The target was the cellular retinoic acid-binding protein 2-like protein of Amphiura filiformis.

Target sequence: MAANKFLGHYKMESSDNLEEFMKTLGVNIVLRKIGMSSYPDLTVEQIEGDHYKIHEWTMVKSHIWDFTLGQEFKDKTVDGRNVLTTIKIEGDKLVQIEKPASGKGKVPSYTWELKDNNDLHITYELEGVICNREYKRLK

Starting minibinder sequence: MTKRELRREIRKTLRRIDRIAAKLGRVLARQSPDSPAAKRLSARQDVLLDRIIDLQAQLDALN

Backbone model:
């Protein structure tokens, strides 16, 4: 399973350009301040076959993506957007795309890559704005 | 609500978020994020974050 290399537990160490990304996405200023001070944990686990669960948490917020690879699912984001999310493998990367459930709005994407040292790099992209997030693998 | 009242409610809601975050930190020191205690505290945070979204939208509408 190509996604199985991402299984584990990670802790965010750094984030670059997150505020500009959040502004472009339309996140309100109060939630941007909370996001700028948050250093989430991430856990990726396999439930069965192509069925996975990703859990992101801080002391302020916990969110779960419970999904089948490549299969679109309904979700409500931390910042309150109702989205249709797809998470899939493309080559050696995990790609997450959030489409507005209404059909109109911003369509951010998130690309996961493992570094040579097995730490995790996630690229947030929207309208040419790039936010780079670095996570240390804890397990 | 007035701008003053909205700002006061936002500050009040942020203080509630901070208090629950302290409790959640203590729970997570001993229990998984999937534990019933962690789930209950996380659900309360979700309600408060939704309220922040609503209050900020109302404040923005007054500008």
């Amino acid at each position: 399973m190509a996604a199985n290399k991402f299984l584990g537990h990670y802790k965010m160490e750094s984030s670059d350009n997150l505020e500009e990304f959040m502004k472009t996405l339309g996140v309100n200023i109060v939630l941007r301040k909370i996001g700028m001070s948050s250093y989430p944990d991430l856990t990726v686990e396999q439930i069965e076959g192509d069925h996975y669960k990703i859990h992101e948490w801080t002391m302020v917020k916990s969110h779960i993506w419970d999904f089948t690879l490549g299969q679109e699912f309904k979700d409500k984001t931390v910042d309150g957007r109702n989205v249709l999310t797809t998470i899939k493998i493309e080559g050696d990367k995990l790609v997450q795309i959030e489409k507005p459930a209404s059909g109109k709005g911003k369509v951010p994407s998130y690309t996961w890559e493992l570094k040579d040292n097995n730490d995790l790099h996630i690229t947030y992209e929207l309208e040419g704005v790039i936010c780079n997030r670095e996570y240390k693998r804890l397990k | 609500m007035t701008k003053r009242e909205l700002r006061r409610e936002i500050r009040k809601t942020l203080r509630r978020i901070d208090r629950i975050a302290a409790k959640l930190g203590r729970v997570l020191a001993r229990q998984s994020p999937d534990s019933p205690a962690a789930k209950r505290l996380s659900a309360r945070q979700d309600v408060l974050l939704d309220r922040i979204i609503d209050l900020q939208a109302q404040l923005d509408a007054l500008n």

All structures and binding outcomes here came from prediction rather than measurement.

## Design 1: P33I

With P33I swapped in, predicted binding ended up weaker than at the start. P33, in the binder's loop, had rested against the target's H55 and W57, and the variant could not be placed reliably. Proline restricts the backbone and sits well against aromatic rings, so isoleucine may have cost both loop shape and fit.

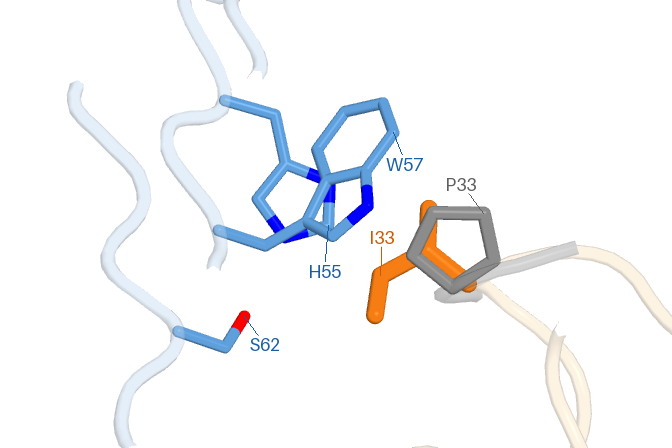
P33I overlaid on the earlier pose, with the old side chain gray, the new one orange, and target H55, W57 and S62 blue. Dashes in these pictures mark polar contacts in a single prediction; a bond that most other predictions lack is treated as absent in the text.

## Design 2: I52M/I53F

Under I52M/I53F, predicted binding deteriorated versus the running best, still the starting design. In binder helix 2, I52 had touched target V30, while I53 had met target L31 and D79. No dependable pose emerged. The longer side chains may have fitted poorly, but neither change was tested alone.

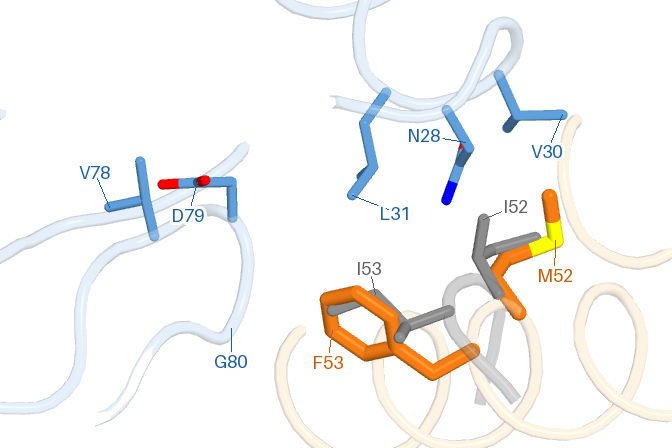
I52M/I53F near target V30, L31, D79 and G80.

## Design 3: D50Q

Versus the running best, D50Q was predicted to bind worse. Binder D50, in helix 2, had formed a salt bridge with target K76. Glutamine can form hydrogen bonds but has no charge, and losing that attraction may explain why the binder's placement became uncertain.

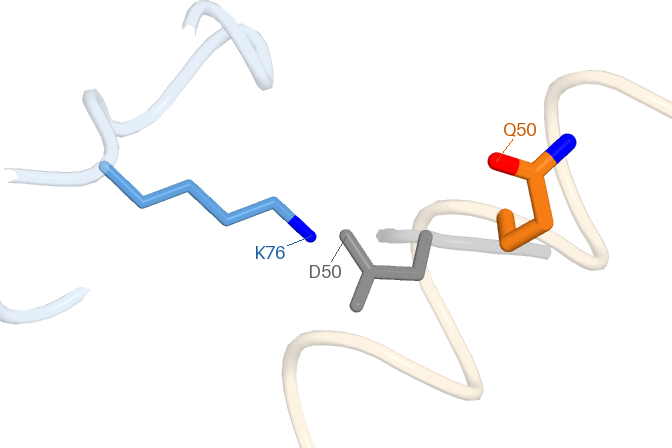
D50Q beside target K76.

## Design 4: L49F

L49F left the design a far stronger predicted binder. Leucine at this helix 2 position had contacted target V60 and K61. Phenylalanine kept both and also reached target L31, I34 and V78, while binder L28 gained contact with target M59. The larger ring probably filled a hydrophobic patch that leucine had only partly covered. L49F was carried forward.

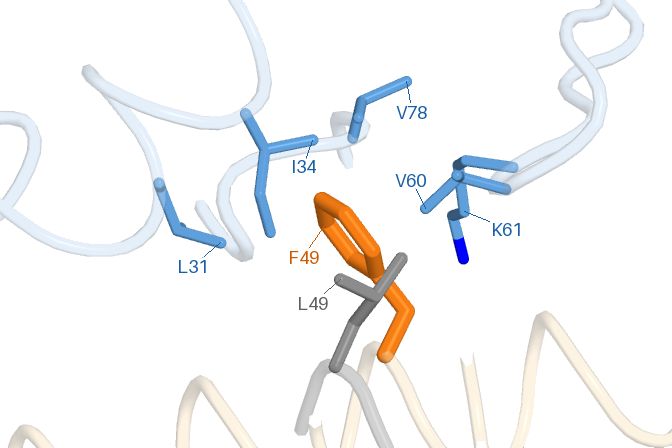
L49F among target L31, I34, V60, K61 and V78.

## Design 5: D46Q

Swapping in D46Q gave a much weaker binder in the prediction. In the running best, D46 on helix 2 lay against target K61, formed a salt bridge with it, and hydrogen-bonded to the backbone of target S62. Neutral glutamine could not supply the salt bridge, and no reliable complex was found.

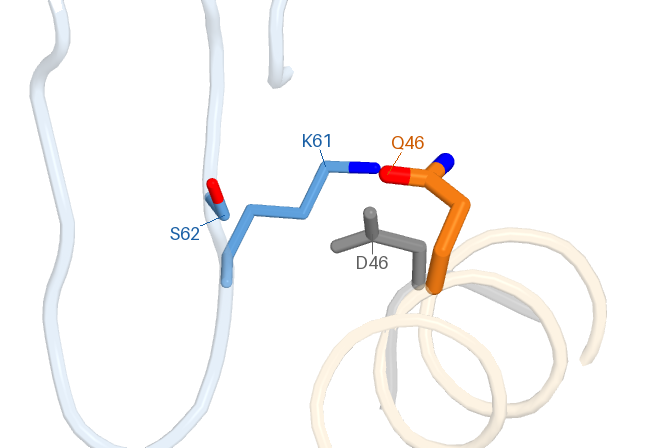
D46Q overlaid on the earlier pose, with target K61 and S62.

## Design 6: D46S

With D46S, modelled binding fell sharply versus the running best. The variant had no convincing pose. Serine is uncharged and shorter than aspartate, so it probably could not engage target K61 and the S62 backbone together.

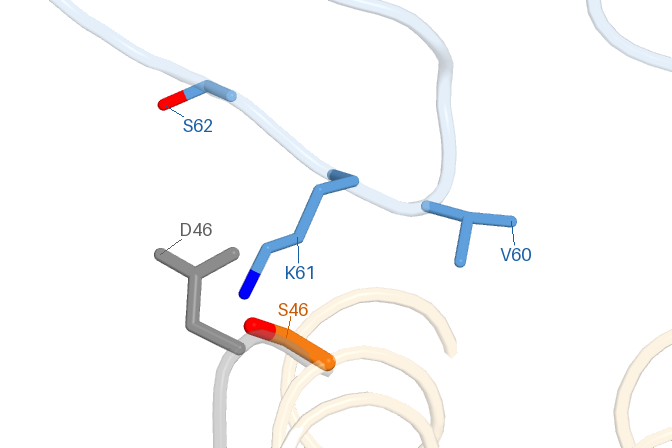
D46S near target V60, K61 and S62.

## Design 7: D46E

Against the running best, D46E was expected to bind far worse. Glutamate kept the negative charge and added a methylene group, yet its placement was also uncertain. Taken together, the three replacements suggested that target K61 and S62 required both the charge and the particular reach of aspartate.

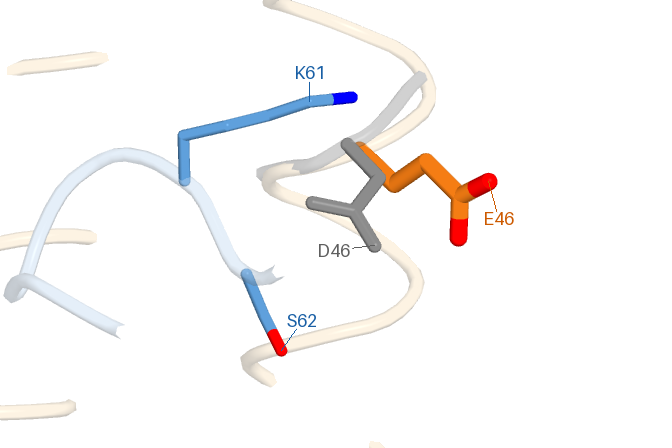
D46E superimposed on the earlier pose beside target K61 and S62.

## Design 8: S42P

S42P left predicted binding much weaker. Binder S42 had only grazed target S62, so that contact hardly explained the loss of a dependable pose. Proline lacks the backbone hydrogen used in helical hydrogen bonds, and it may have distorted helix 2 just ahead of binder Q45 and D46.

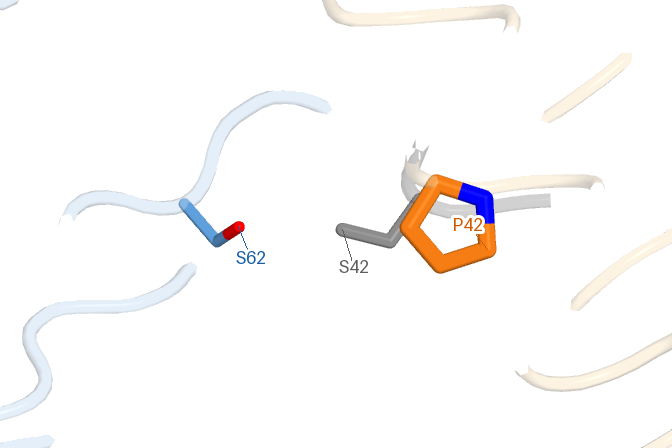
S42P next to target S62.

## Design 9: L14F/A21L

Once L14F/A21L was introduced, computed binding ended up far weaker. In binder helix 1, L14 had touched target V30 and A21 had touched target M59. Both side chains grew, and the binder could no longer be placed with confidence. Crowding was a plausible cause, at either position or both.

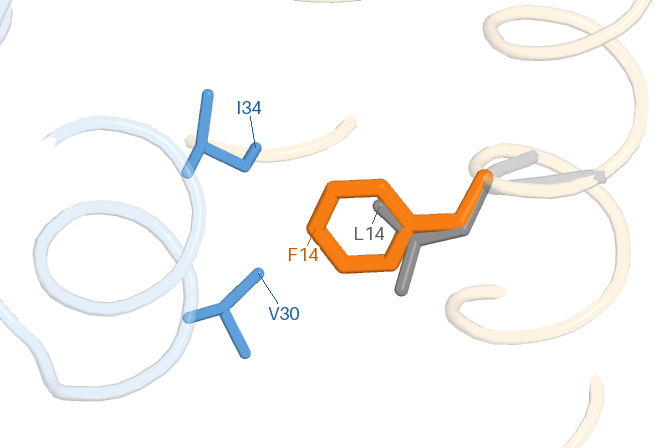
L14F overlaid on the earlier pose, with target V30 and I34.

## Design 10: F49M

With F49M, predicted binding deteriorated greatly versus the running best. Binder F49 had nestled among target L31, I34, V60, K61 and V78, whereas methionine yielded no trustworthy pose. Like the original leucine, it is hydrophobic but lacks a broad, rigid ring, which suggested that shape mattered here.

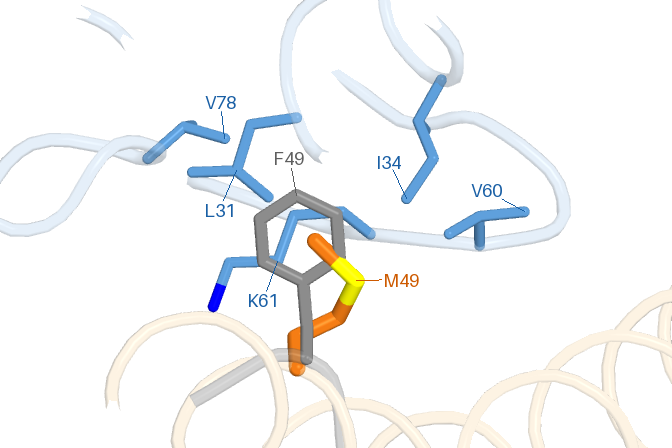
F49M laid onto the earlier pose among target L31, I34, V60, K61 and V78.

## Design 11: L14E/D50K

Compared with the running best, L14E/D50K bound far worse in the model. Binder L14 had covered target V30, and binder D50 was by then paired with target K61. The variant's pose was unresolved. One change put a charge by a nonpolar side chain and the other put lysine near lysine, so either could have been responsible.

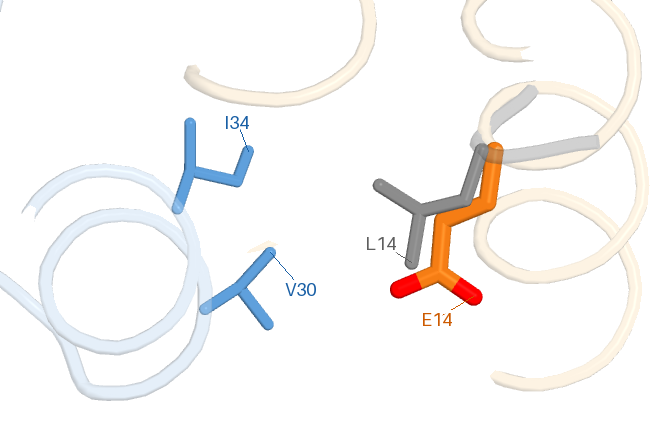
L14E superimposed on the earlier pose near target V30 and I34.

## Design 12: L48N

L48N made the design a much stronger predicted binder. Neither leucine nor asparagine at this helix 2 position touched the target consistently, but contacts shifted elsewhere. Binder D34 gained a salt bridge with target K53. The packing of binder A21 moved from target M59 to V60, as did the hydrogen bond from binder Q45 to the target backbone, and binder I17 lost contact with V60.

The binder may have settled differently, though no direct contact explained the gain. L48N joined L49F in the running best.

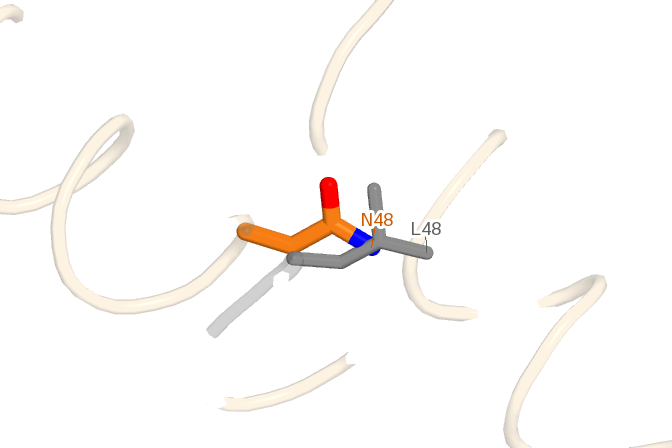
L48N, with no target residue close enough to be drawn.

## Design 13: A21G/Q56V

With A21G/Q56V swapped in, expected binding ended up far weaker. In helix 2, V56 kept glutamine's contact with target N28 and added target V30. In helix 1, G21 only brushed target M59, whereas alanine had rested on V60.

Binder I17 and Q45 gained packing against target V60, and the Q45 hydrogen bond returned to M59. In the binder's loop, P33 lost target H55, while D34 lost both its bridge to target K53 and its unfavorable closeness to target E45. This partly reversed the shifts seen with L48N. Glycine may have loosened helix 1, but its effect was not isolated.

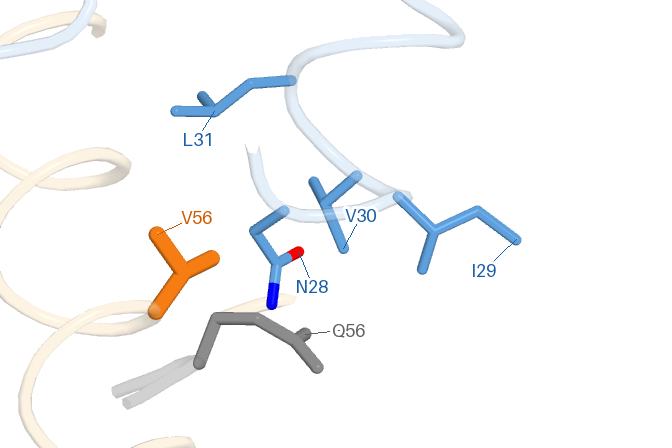
Q56V beside target N28, I29, V30 and L31.

## Design 14: I52L/Q56L

Under I52L/Q56L, predicted binding improved over the running best. Binder L52 kept target V30 but gave up L31, while binder L56 retained target N28 and added V30 and L31. Binder D60 gained a hydrogen bond to target N28, and binder F49 lost target V78. The leucines probably covered this nonpolar stretch of target helix better, although neither could be credited alone. Both were carried forward.

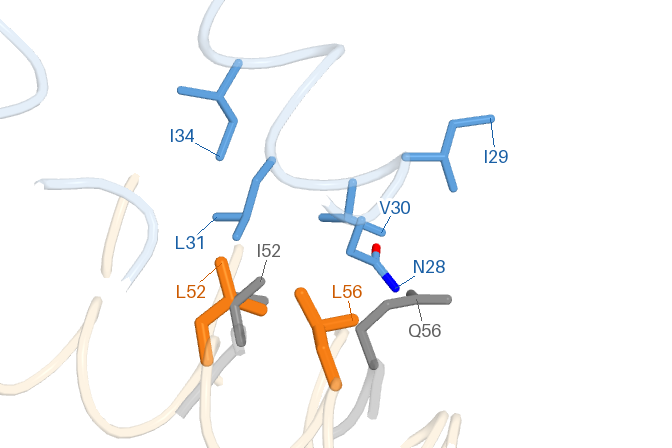
I52L/Q56L near target N28, V30, L31 and I34.

## Design 15: F49E

Versus the running best, F49E was predicted to bind far worse. The binder's ring had lain against target L31, I34, V60 and K61, and without it no credible pose remained. Any attraction to K61 was probably outweighed by lost packing and the cost of burying a charge.

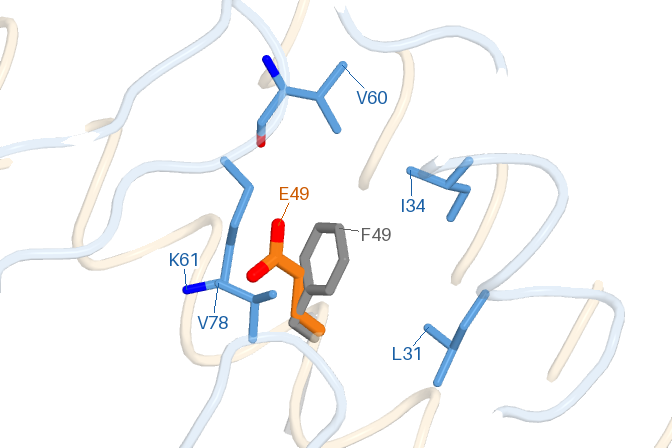
F49E overlaid on the earlier pose among target L31, I34, V60, K61 and V78.

## Design 16: L56W

L56W left the design a weaker binder in the model. Tryptophan kept target N28 and V30 but traded L31 for I29. The hydrogen bond from binder D60 to target N28 disappeared, although binder F49 regained target V78. The bulky indole apparently suited this site less well than leucine.

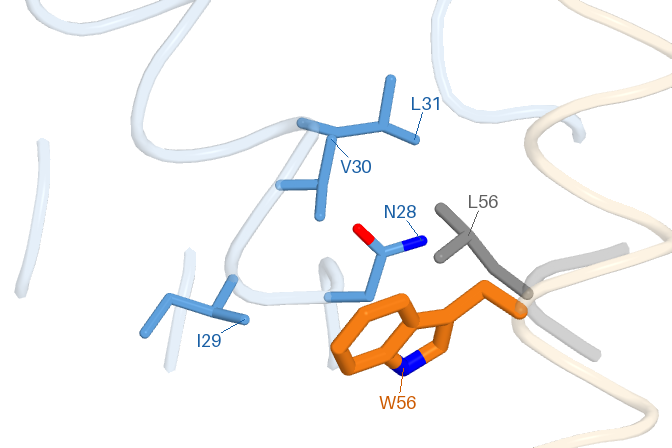
L56W with target N28, I29, V30 and L31.

## Design 17: L56R

Swapping in L56R weakened predicted binding. Arginine still touched target N28 and V30, but the contact with target L31 and the hydrogen bond from binder D60 were lost. Tryptophan had lost the same interactions despite very different chemistry, which suggested that they underlay leucine's advantage.

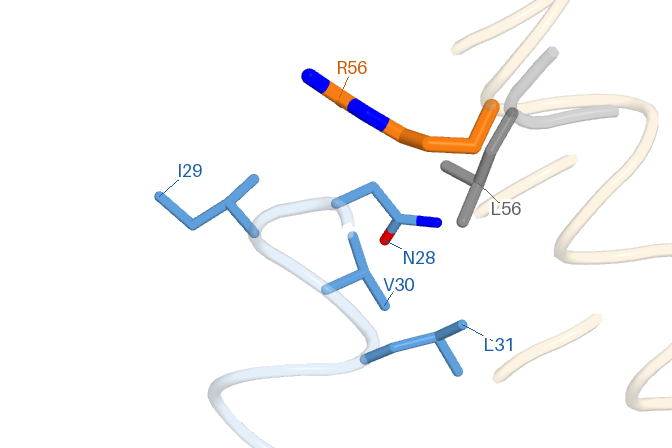
L56R near target N28, I29, V30 and L31.

## Design 18: P33L/F49E

With P33L/F49E, computed binding dropped steeply versus the running best. The binder lost the proline that had met target H55 and W57, along with the ring that had met target L31, I34, V60 and K61, and could not be positioned reliably. F49E alone had already caused a large drop, so the contribution of P33L remained unclear.

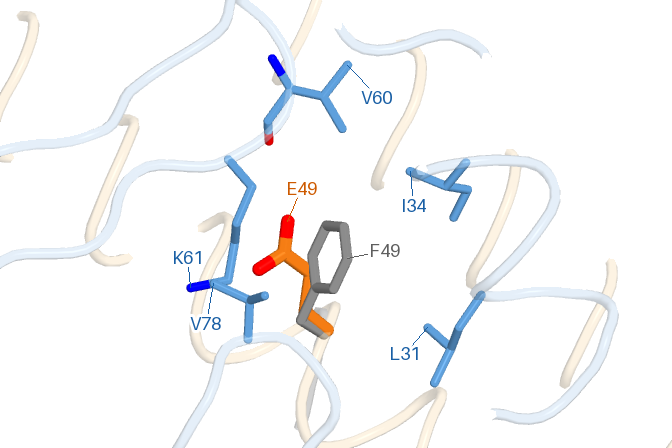
F49E from this pair, laid onto the earlier pose with target L31, I34, V60, K61 and V78.

## What the predictions favored

The best design overall was design 14, carrying L48N/L49F/I52L/Q56L. It was predicted to bind far better than the start, with a confidently modelled interface.

Final sequence: MTKRELRREIRKTLRRIDRIAAKLGRVLARQSPDSPAAKRLSARQDVNFDRLIDLLAQLDALN

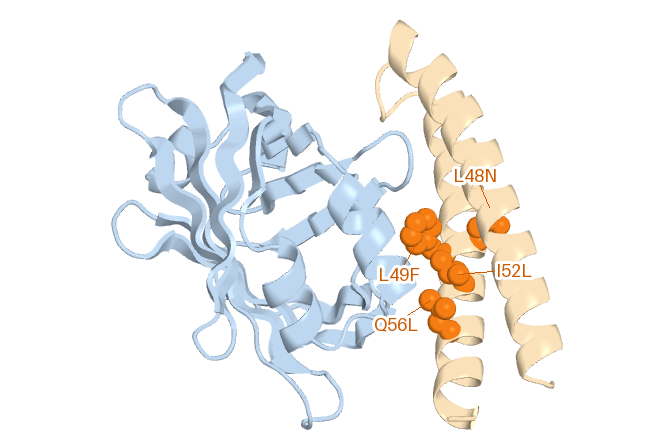
The final complex, with the target pale blue, the binder pale orange, and side chains that differ from the start as orange spheres.

The predictions favored a hydrophobic face on binder helix 2, with an aromatic ring at position 49 against target L31, I34, V60 and K61. Medium-sized aliphatic residues, binder L52, I53 and L56, extended that face over target V30 and L31. From helix 1, L14, the small A21 and L24 met target V30, V60 and M59 respectively, while the loop's P33 rested on target H55 and W57.

Around this face, binder aspartates paired with target lysines: D34 with K53, D46 with K61, and D50 with K76. Binder Q45 hydrogen-bonded to the backbone of target V60, and binder D60 to target N28. Asparagine was preferred to leucine at binder position 48 despite having no steady target contact.

On the binder, the predictions argued against replacing P33, F49 or D46 (even with glutamate), neutralizing D50, putting proline at 42, or placing tryptophan or arginine at 56. Bulkier residues at 14, 21 and 53, methionine at 52, a charge at 14 and glycine at 21 also appeared unfavorable, though each was tested only alongside another change.